# Changing a minibinder against a ubiquitin-like protein

The target was a ubiquitin-like protein from Bilateria.

Target sequence: MSSSVPADMINLRLILVSGKTKEFLYSPNDSAADIAKHVYDNWPMDWEEEQVSSPNILRLIYQGRFLHGNVTLGALKLPLGKTTVMHLVARETLPEPNSQGQRNREKTGESNCCVIL

Starting binder: GSSEDAEKYLEAYFDFMESFKSEVRELLKRTDDERELIRNFERIFKREFRKFLRRLREKGLEYFASEKARKRFANVFFQEFEDIFEDMLEER

In silico complex, binder last:
Amino acid sequence: MSSSVPADMINLRLILVSGKTKEFLYSPNDSAADIAKHVYDNWPMDWEEEQVSSPNILRLIYQGRFLHGNVTLGALKLPLGKTTVMHLVARETLPEPNSQGQRNREKTGESNCCVIL
Amino acid sequence: GSSEDAEKYLEAYFDFMESFKSEVRELLKRTDDERELIRNFERIFKREFRKFLRRLREKGLEYFASEKARKRFANVFFQEFEDIFEDMLEER
């Protein structure tokens, strides 16, 4: 048995609200919760200002949607051998299902058009 | 606090994402030409990114919308939105 055989992997580029980024390699079988724990346990030295108290508040955002902890990268059908960008944020609760997909839920029409400064 | 600021940032980011997707949907209705698609993707991204930065300033997040933040975010968001664009091309 050899874990050294190159597997089809996904390179995640994680971006923090601060704008800092770091890349990590994962397999399609890794869930959002697995990734959050791995990043917490391998917290980059240059992310010290963003350190969190537990992995349980780390959330991934993919293409504008929060990922539930049990969602795997394979379920998202991410391209293997390529880099995918996700936000990594600290948030104690996830919004209710579909709330980010219902962008007009609470602010219908108020701020979804261009604003002239 | 910083928790409230993160929420304001994410609201602006979600608006940026949805507005970009909307513009790309309209672009894809107009053309199949690869050069036109690429040029318009870049134009749409730049315009929407500037709106995103203005939205951040309106929310009181000026340090997120500074020229330094613009340079820090530009490459990462360009890649993210390029991936979204490619996914949308594949799905039509």

All structures and outcomes here were predicted by computer, and none was measured in an experiment.

## Trial 1: Asp83 to Gln

Asp83, on the binder's third helix, only grazed the target's Thr83. With Gln there, the modelled interaction got stronger, and this design became the current lead. Gln83 hydrogen-bonded to the backbone of Thr83, probably helped by its longer reach, while binder Asn75 gained a hydrogen bond to target Arg13.

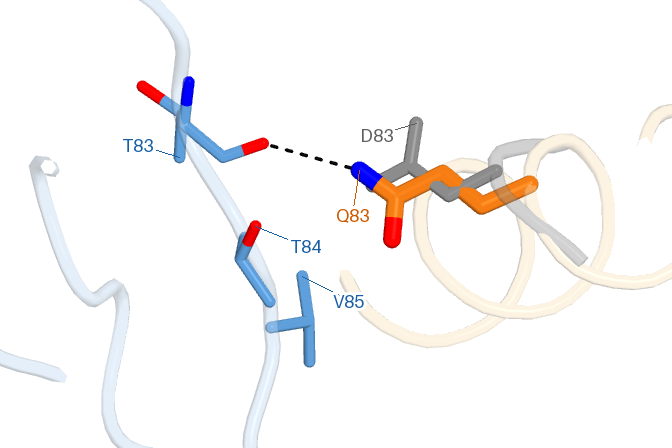
Asp83 to Gln, with the old side chain gray, the new one orange, and target Thr83, Thr84 and Val85 blue. Dashes in these pictures mark polar contacts in a single prediction; only those that persist from model to model count as bonds in the text.

## Trial 2: Phe73 to Asp and Glu80 to Arg

On the same helix, Phe73 rested against target Ile15 and Gly19, and Glu80 against target Val85. The pair was predicted to impair binding severely and was dropped. The binder could no longer be placed reliably. Replacing a ring with a charge beside nonpolar Ile15 was plausibly costly, though neither change was tried alone.

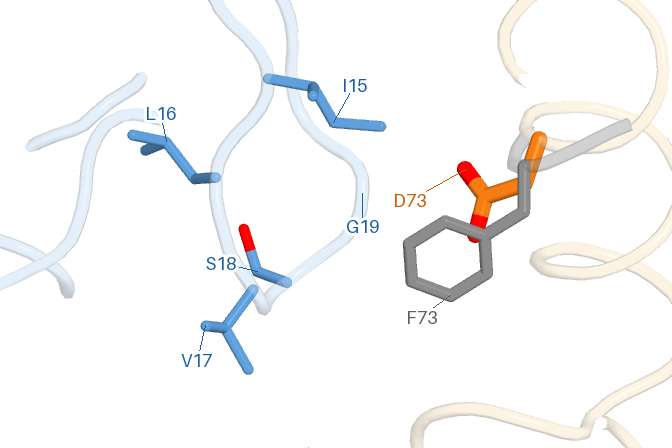
Phe73 to Asp, overlaid on the earlier pose, near target Ile15 and Gly19.

## Trial 3: Phe77 to Tyr

Phe77, also on the third helix, lay against target His87. The Tyr variant was predicted to bind far more weakly than the current lead. Tyr77 touched target Ile15 and His87 and hydrogen-bonded to the latter, but binder Asn75 lost its bond to target Arg13, and binder Val76 left target Val85. Accommodating the hydroxyl may have disturbed these neighbours, outweighing the new bond.

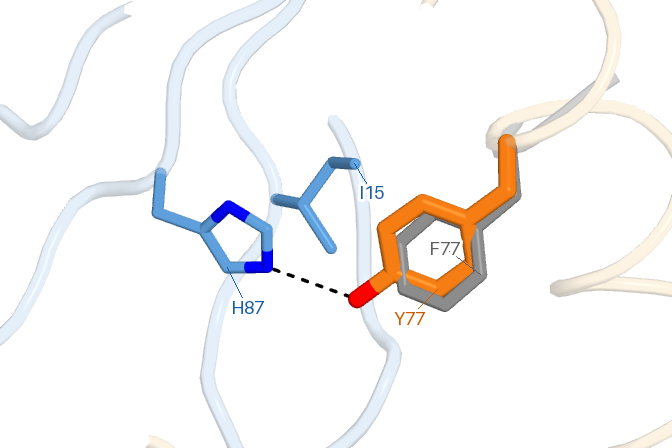
Phe77 to Tyr beside target Ile15 and His87.

## Trial 4: Tyr9 to Phe

Tyr9, on the binder's first helix, sat against target Val17 and His87 and hydrogen-bonded to that histidine. Phe made the modelled interaction much weaker, and no dependable binding arrangement emerged. Because Phe lacks only the hydroxyl, the bond to His87 was probably an important anchor.

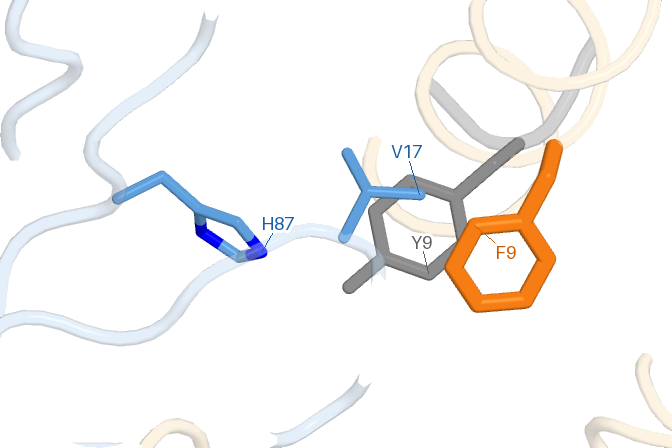
Tyr9 to Phe, overlaid on the earlier pose, with target Val17 and His87.

## Trial 5: Tyr9 to Lys and Glu80 to Arg

Positive charges replaced binder Tyr9, which met target Val17 and His87, and binder Glu80, which met target Val85. Predicted binding weakened sharply, leaving the binder's position uncertain. Losing Tyr9's ring and hydroxyl could account for this, although Arg80 may have contributed.

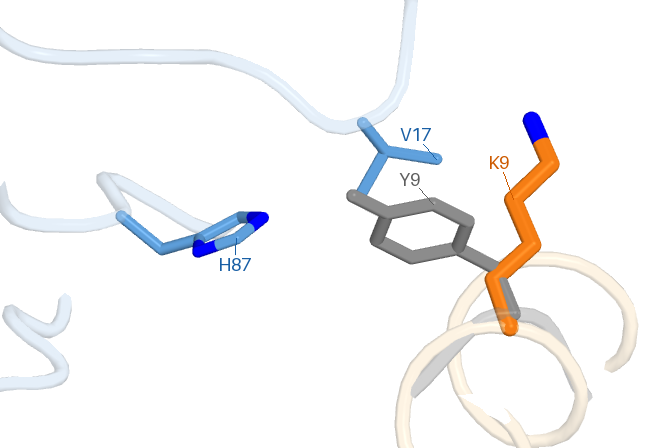
Tyr9 to Lys, superimposed on the earlier pose, beside target Val17 and His87.

## Trial 6: Tyr9 to Trp and Lys21 to Ser

Tyr9 engaged target Val17 and His87, whereas Lys21, further along the first helix, only brushed target Gln63. This variant was predicted to bind much more weakly, and its placement was unreliable. Trp is aromatic but bulkier, and probably could not reproduce Tyr's hydrogen-bond geometry. Ser21's share remained unknown.

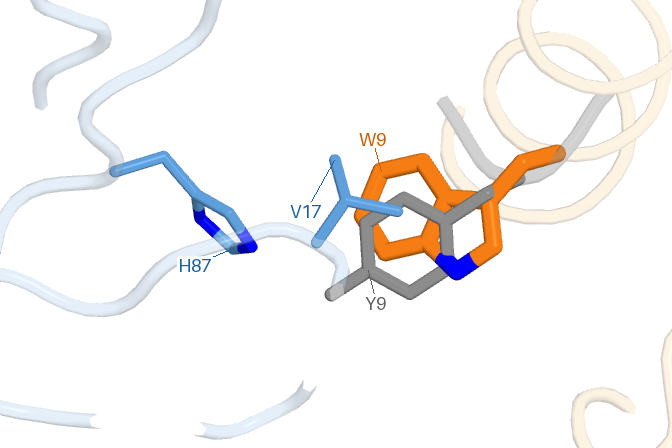
Tyr9 to Trp, laid over the earlier pose, near target Val17 and His87.

## Trial 7: Leu10 to Lys and Phe77 to Met

Binder Leu10 leaned on target Val89, and binder Phe77 on target His87. Together the changes greatly weakened the modelled interaction, and no trustworthy complex resulted. A charge facing nonpolar Val89, the loss of a flat ring against His87, or both could have been responsible.

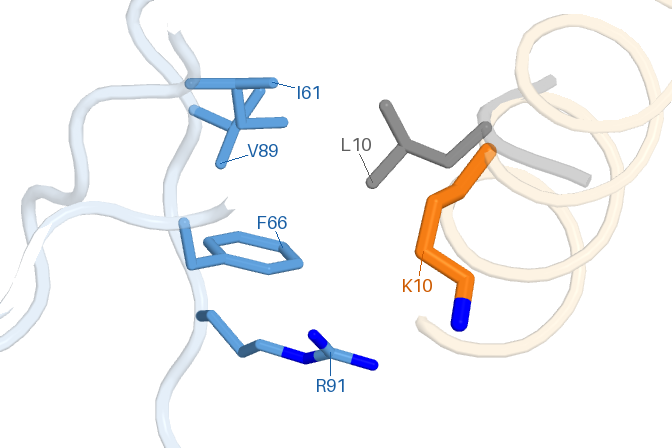
Leu10 to Lys, overlaid on the earlier pose, among target Ile61, Phe66, Val89 and Arg91.

## Trial 8: Tyr9 to Glu and Val76 to Asp

Binder Tyr9 contacted target Val17 and His87, while binder Val76 nestled against target Ile15 and Val85. Making both acidic was predicted to impair binding heavily, so the current lead stayed. The new contacts could not be established, but carboxylates are costly to remove from water and probably suited these largely nonpolar patches poorly.

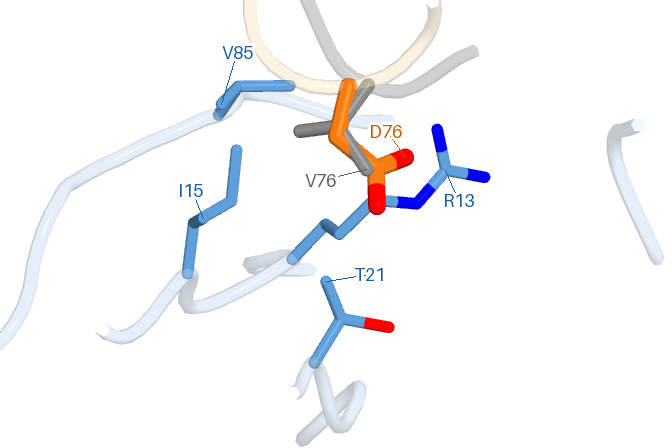
Val76 to Asp with target Arg13, Ile15, Thr21 and Val85.

## Trial 9: Asp5 to Glu and Ile84 to Val

Asp5, on the first helix, had no lasting target contact, and Ile84, on the third, lay against target Gln63. The variant was predicted to bind far more tightly and became the current lead, retaining Gln83.

Glu5 still had no regular partner, and Val84 still met Gln63. Elsewhere, binder Tyr13 settled against target Gly64, and binder Gln83 hydrogen-bonded to target Thr84. The smaller Val may have let the helices seat better, or Glu, which favors helices more than Asp, may have steadied the fold. Neither change could be credited alone.

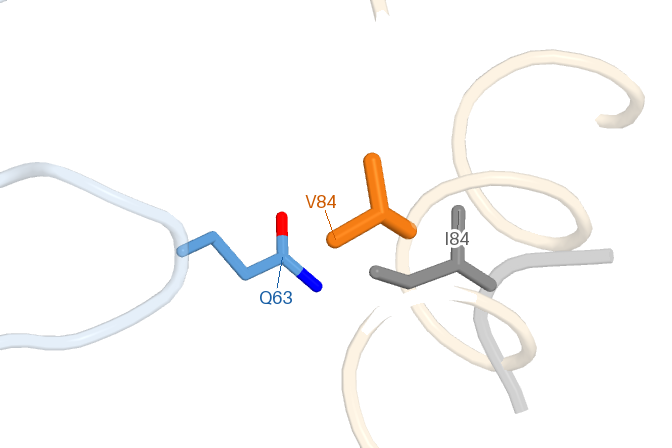
Ile84 to Val beside target Gln63.

## Trial 10: Phe73 to Asn and Val76 to Gln

Binder Phe73 covered target Ile15 and Gly19, and binder Val76 touched target Arg13, Ile15 and Val85. The modelled interaction got weaker, and the pair was not kept.

The binder shifted, with Asn73 just skimming Gly19 and Gln76 lying against target Ile15 and Thr21. Hydrogen bonds formed from binder Glu80 to target His87 and from binder Gln83 to the target backbone at Thr83 and Val85. However, binder Tyr9 lost His87 entirely, and binder Asn75 lost its bond to Arg13. The new polar contacts apparently could not repay those losses and the reduced nonpolar packing.

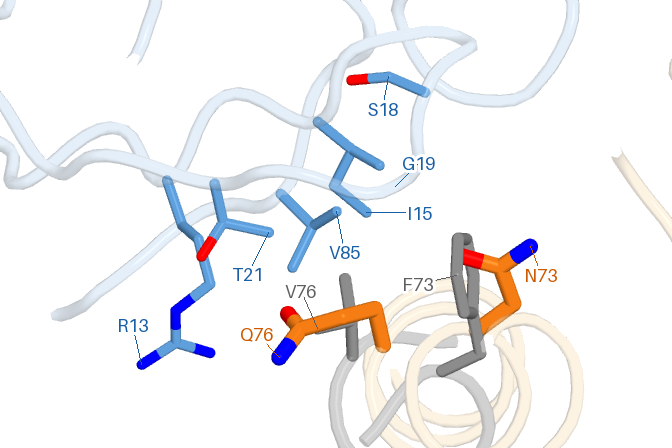
Phe73 to Asn and Val76 to Gln near target Arg13, Ile15, Gly19, Thr21 and Val85.

## Trial 11: Asp87 to Thr

Asp87, late in the third helix, hydrogen-bonded to target Gln63. Predicted binding was about the same with Thr, and the current lead stood. Thr87 preserved that bond, suggesting the charge was dispensable. Binder Phe77 gained contact with target Ile15, binder Tyr13 lost its packing against target Gly64, and binder Gln83 traded target Thr84 for the backbone of Thr83 and Val85. These exchanges may have balanced out.

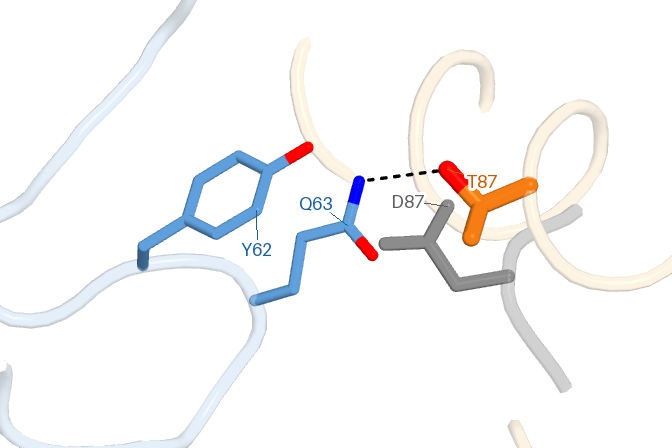
Asp87 to Thr with target Tyr62 and Gln63.

## Trial 12: Leu89 to Val

Leu89, on the third helix, made no consistent contact with the target. Val left the modelled interaction essentially unchanged and was not adopted. It found no partner either, which probably explains why it mattered so little.

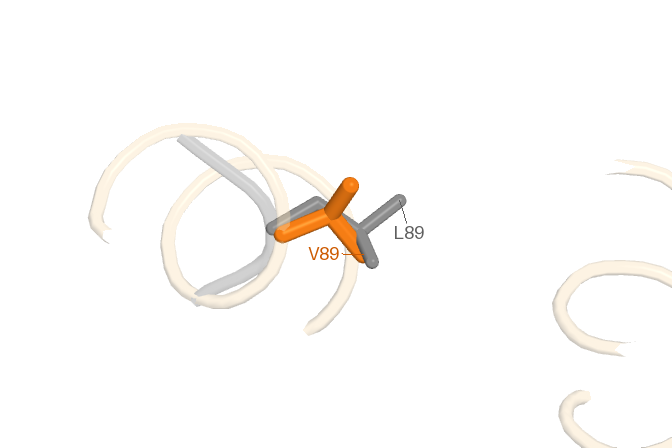
Leu89 to Val, with the old binder overlaid on the new pose and no target residue close enough to draw.

## Trial 13: Phe64 to Tyr

Phe64 sat in a binder loop without any persistent target contact. Adding a hydroxyl was predicted to impair binding greatly. The binder docked differently, with Tyr64 lightly touching target Ile116. The local contacts did not explain so large a loss.

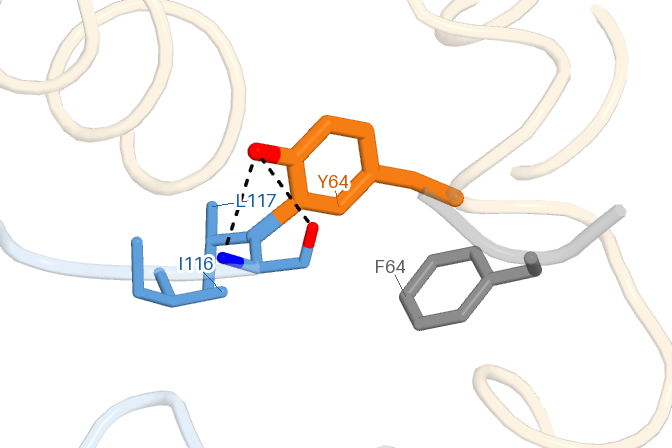
Phe64 to Tyr near target Ile116 and Leu117, with the old binder overlaid on the new pose.

## Trial 14: Val84 to Lys

Binder Val84 rested against target Gln63. With Lys, the modelled interaction became far weaker. The binder adopted another pose, in which Lys84 met target Ser18. Both Ile and Val had fitted beside Gln63, so a long, charged side chain probably did not suit that space.

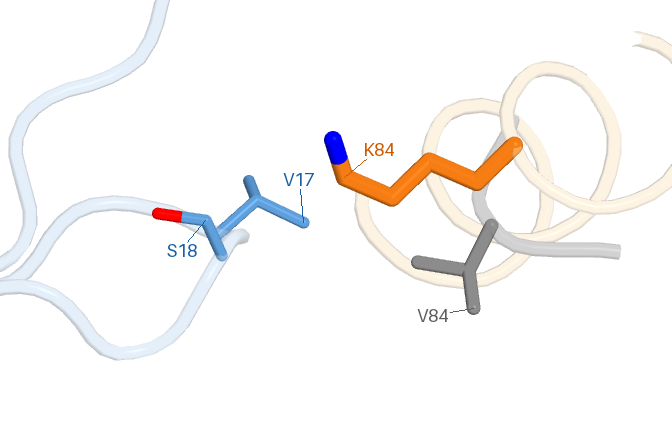
Val84 to Lys near target Val17 and Ser18, with the old binder superimposed on the new pose.

## Trial 15: Phe64 to Tyr and Asp87 to Thr

Binder Phe64 had no regular target partner, while binder Asp87 hydrogen-bonded to target Gln63. The combination was predicted to bind much more weakly. In an altered pose, Tyr64 grazed Gln63 and Thr87 had no stable contact. Given their separate trials, Tyr64 was the likelier cause.

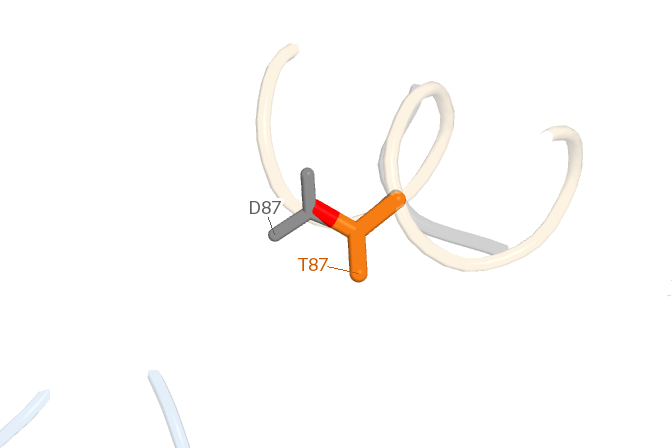
Asp87 to Thr, with the old binder laid over the new pose and no target residue near enough to show.

## Trial 16: Phe14 to Val

Phe14, on the first helix, fitted against target Ile61, Gly64 and Phe66. Predicted binding fell steeply with Val, which made no sustained target contact. Binder Asn75 and Gln79 also lost their hydrogen bonds to target Arg13, as did binder Gln83 to target Thr84. Val was probably too short to reach this hydrophobic patch, loosening the third helix's hold too.

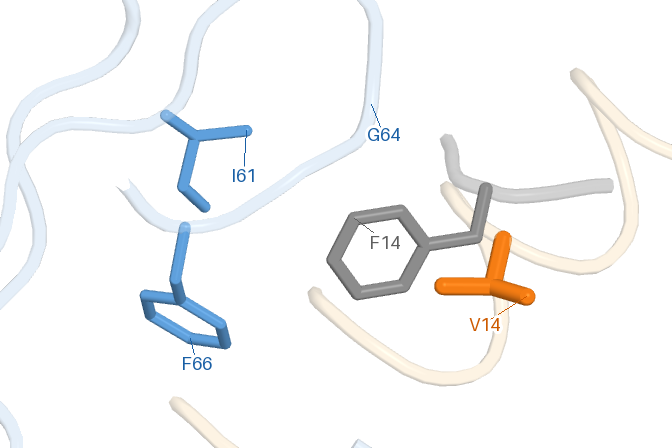
Phe14 to Val with target Ile61, Gly64 and Phe66.

## Trial 17: Glu7 to Gln

Glu7, on the first helix, formed a salt bridge with target Arg91. The neutral Gln was predicted to bind about as well, so Glu7 stayed. Gln7 gave up the bridge and only brushed target Thr93, Leu94 and Pro95. The charge pair apparently added little, perhaps because water screened it.

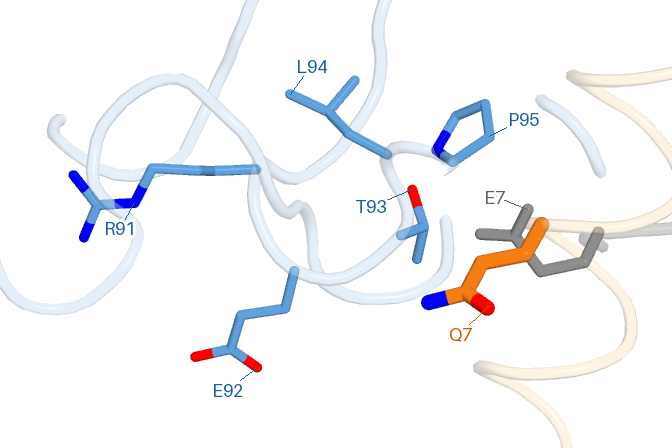
Glu7 to Gln beside target Arg91 through Pro95.

## The resulting design

The best design came from trial 9 and carried Asp5 to Glu, Asp83 to Gln and Ile84 to Val. It was predicted to bind far more tightly than the starting binder, with a confidently modelled interface.

Final sequence: GSSEEAEKYLEAYFDFMESFKSEVRELLKRTDDERELIRNFERIFKREFRKFLRRLREKGLEYFASEKARKRFANVFFQEFEQVFEDMLEER

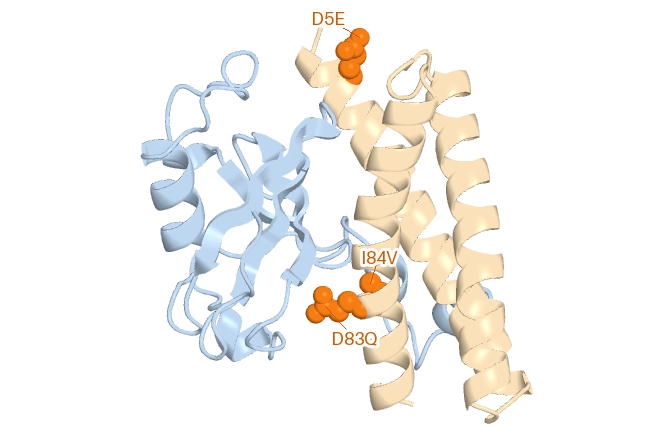
The whole final complex, with the target pale blue, the binder pale orange, and side chains that differ from the start as orange spheres.

## What this target wants from a binder

The predictions favored aromatic and nonpolar side chains on the binder's first and third helices, laid across the target's strands and adjoining loops. Single changes gave the clearest evidence: Tyr9 with its hydroxyl for target His87, Phe77 without one beside that same histidine, and a large Phe14 for target Ile61, Gly64 and Phe66. Paired changes suggested keeping binder Leu10 nonpolar against target Val89, and likewise binder Phe73 and Val76 around target Ile15.

Further along the third helix, the predictions favored Gln83 for hydrogen bonding near target Thr83 and Thr84, and a compact, nonpolar residue at binder position 84 against target Gln63, although Val's advantage was seen only alongside Glu5. Binder positions 7, 87 and 89 tolerated Gln, Thr and Val, respectively.

The changes to avoid, by these predictions, were new charges or amides on the nonpolar face, Lys at position 84, and Tyr at loop position 64. Extra hydrogen bonds did not rescue variants that gave up established contacts at the centre of the interface.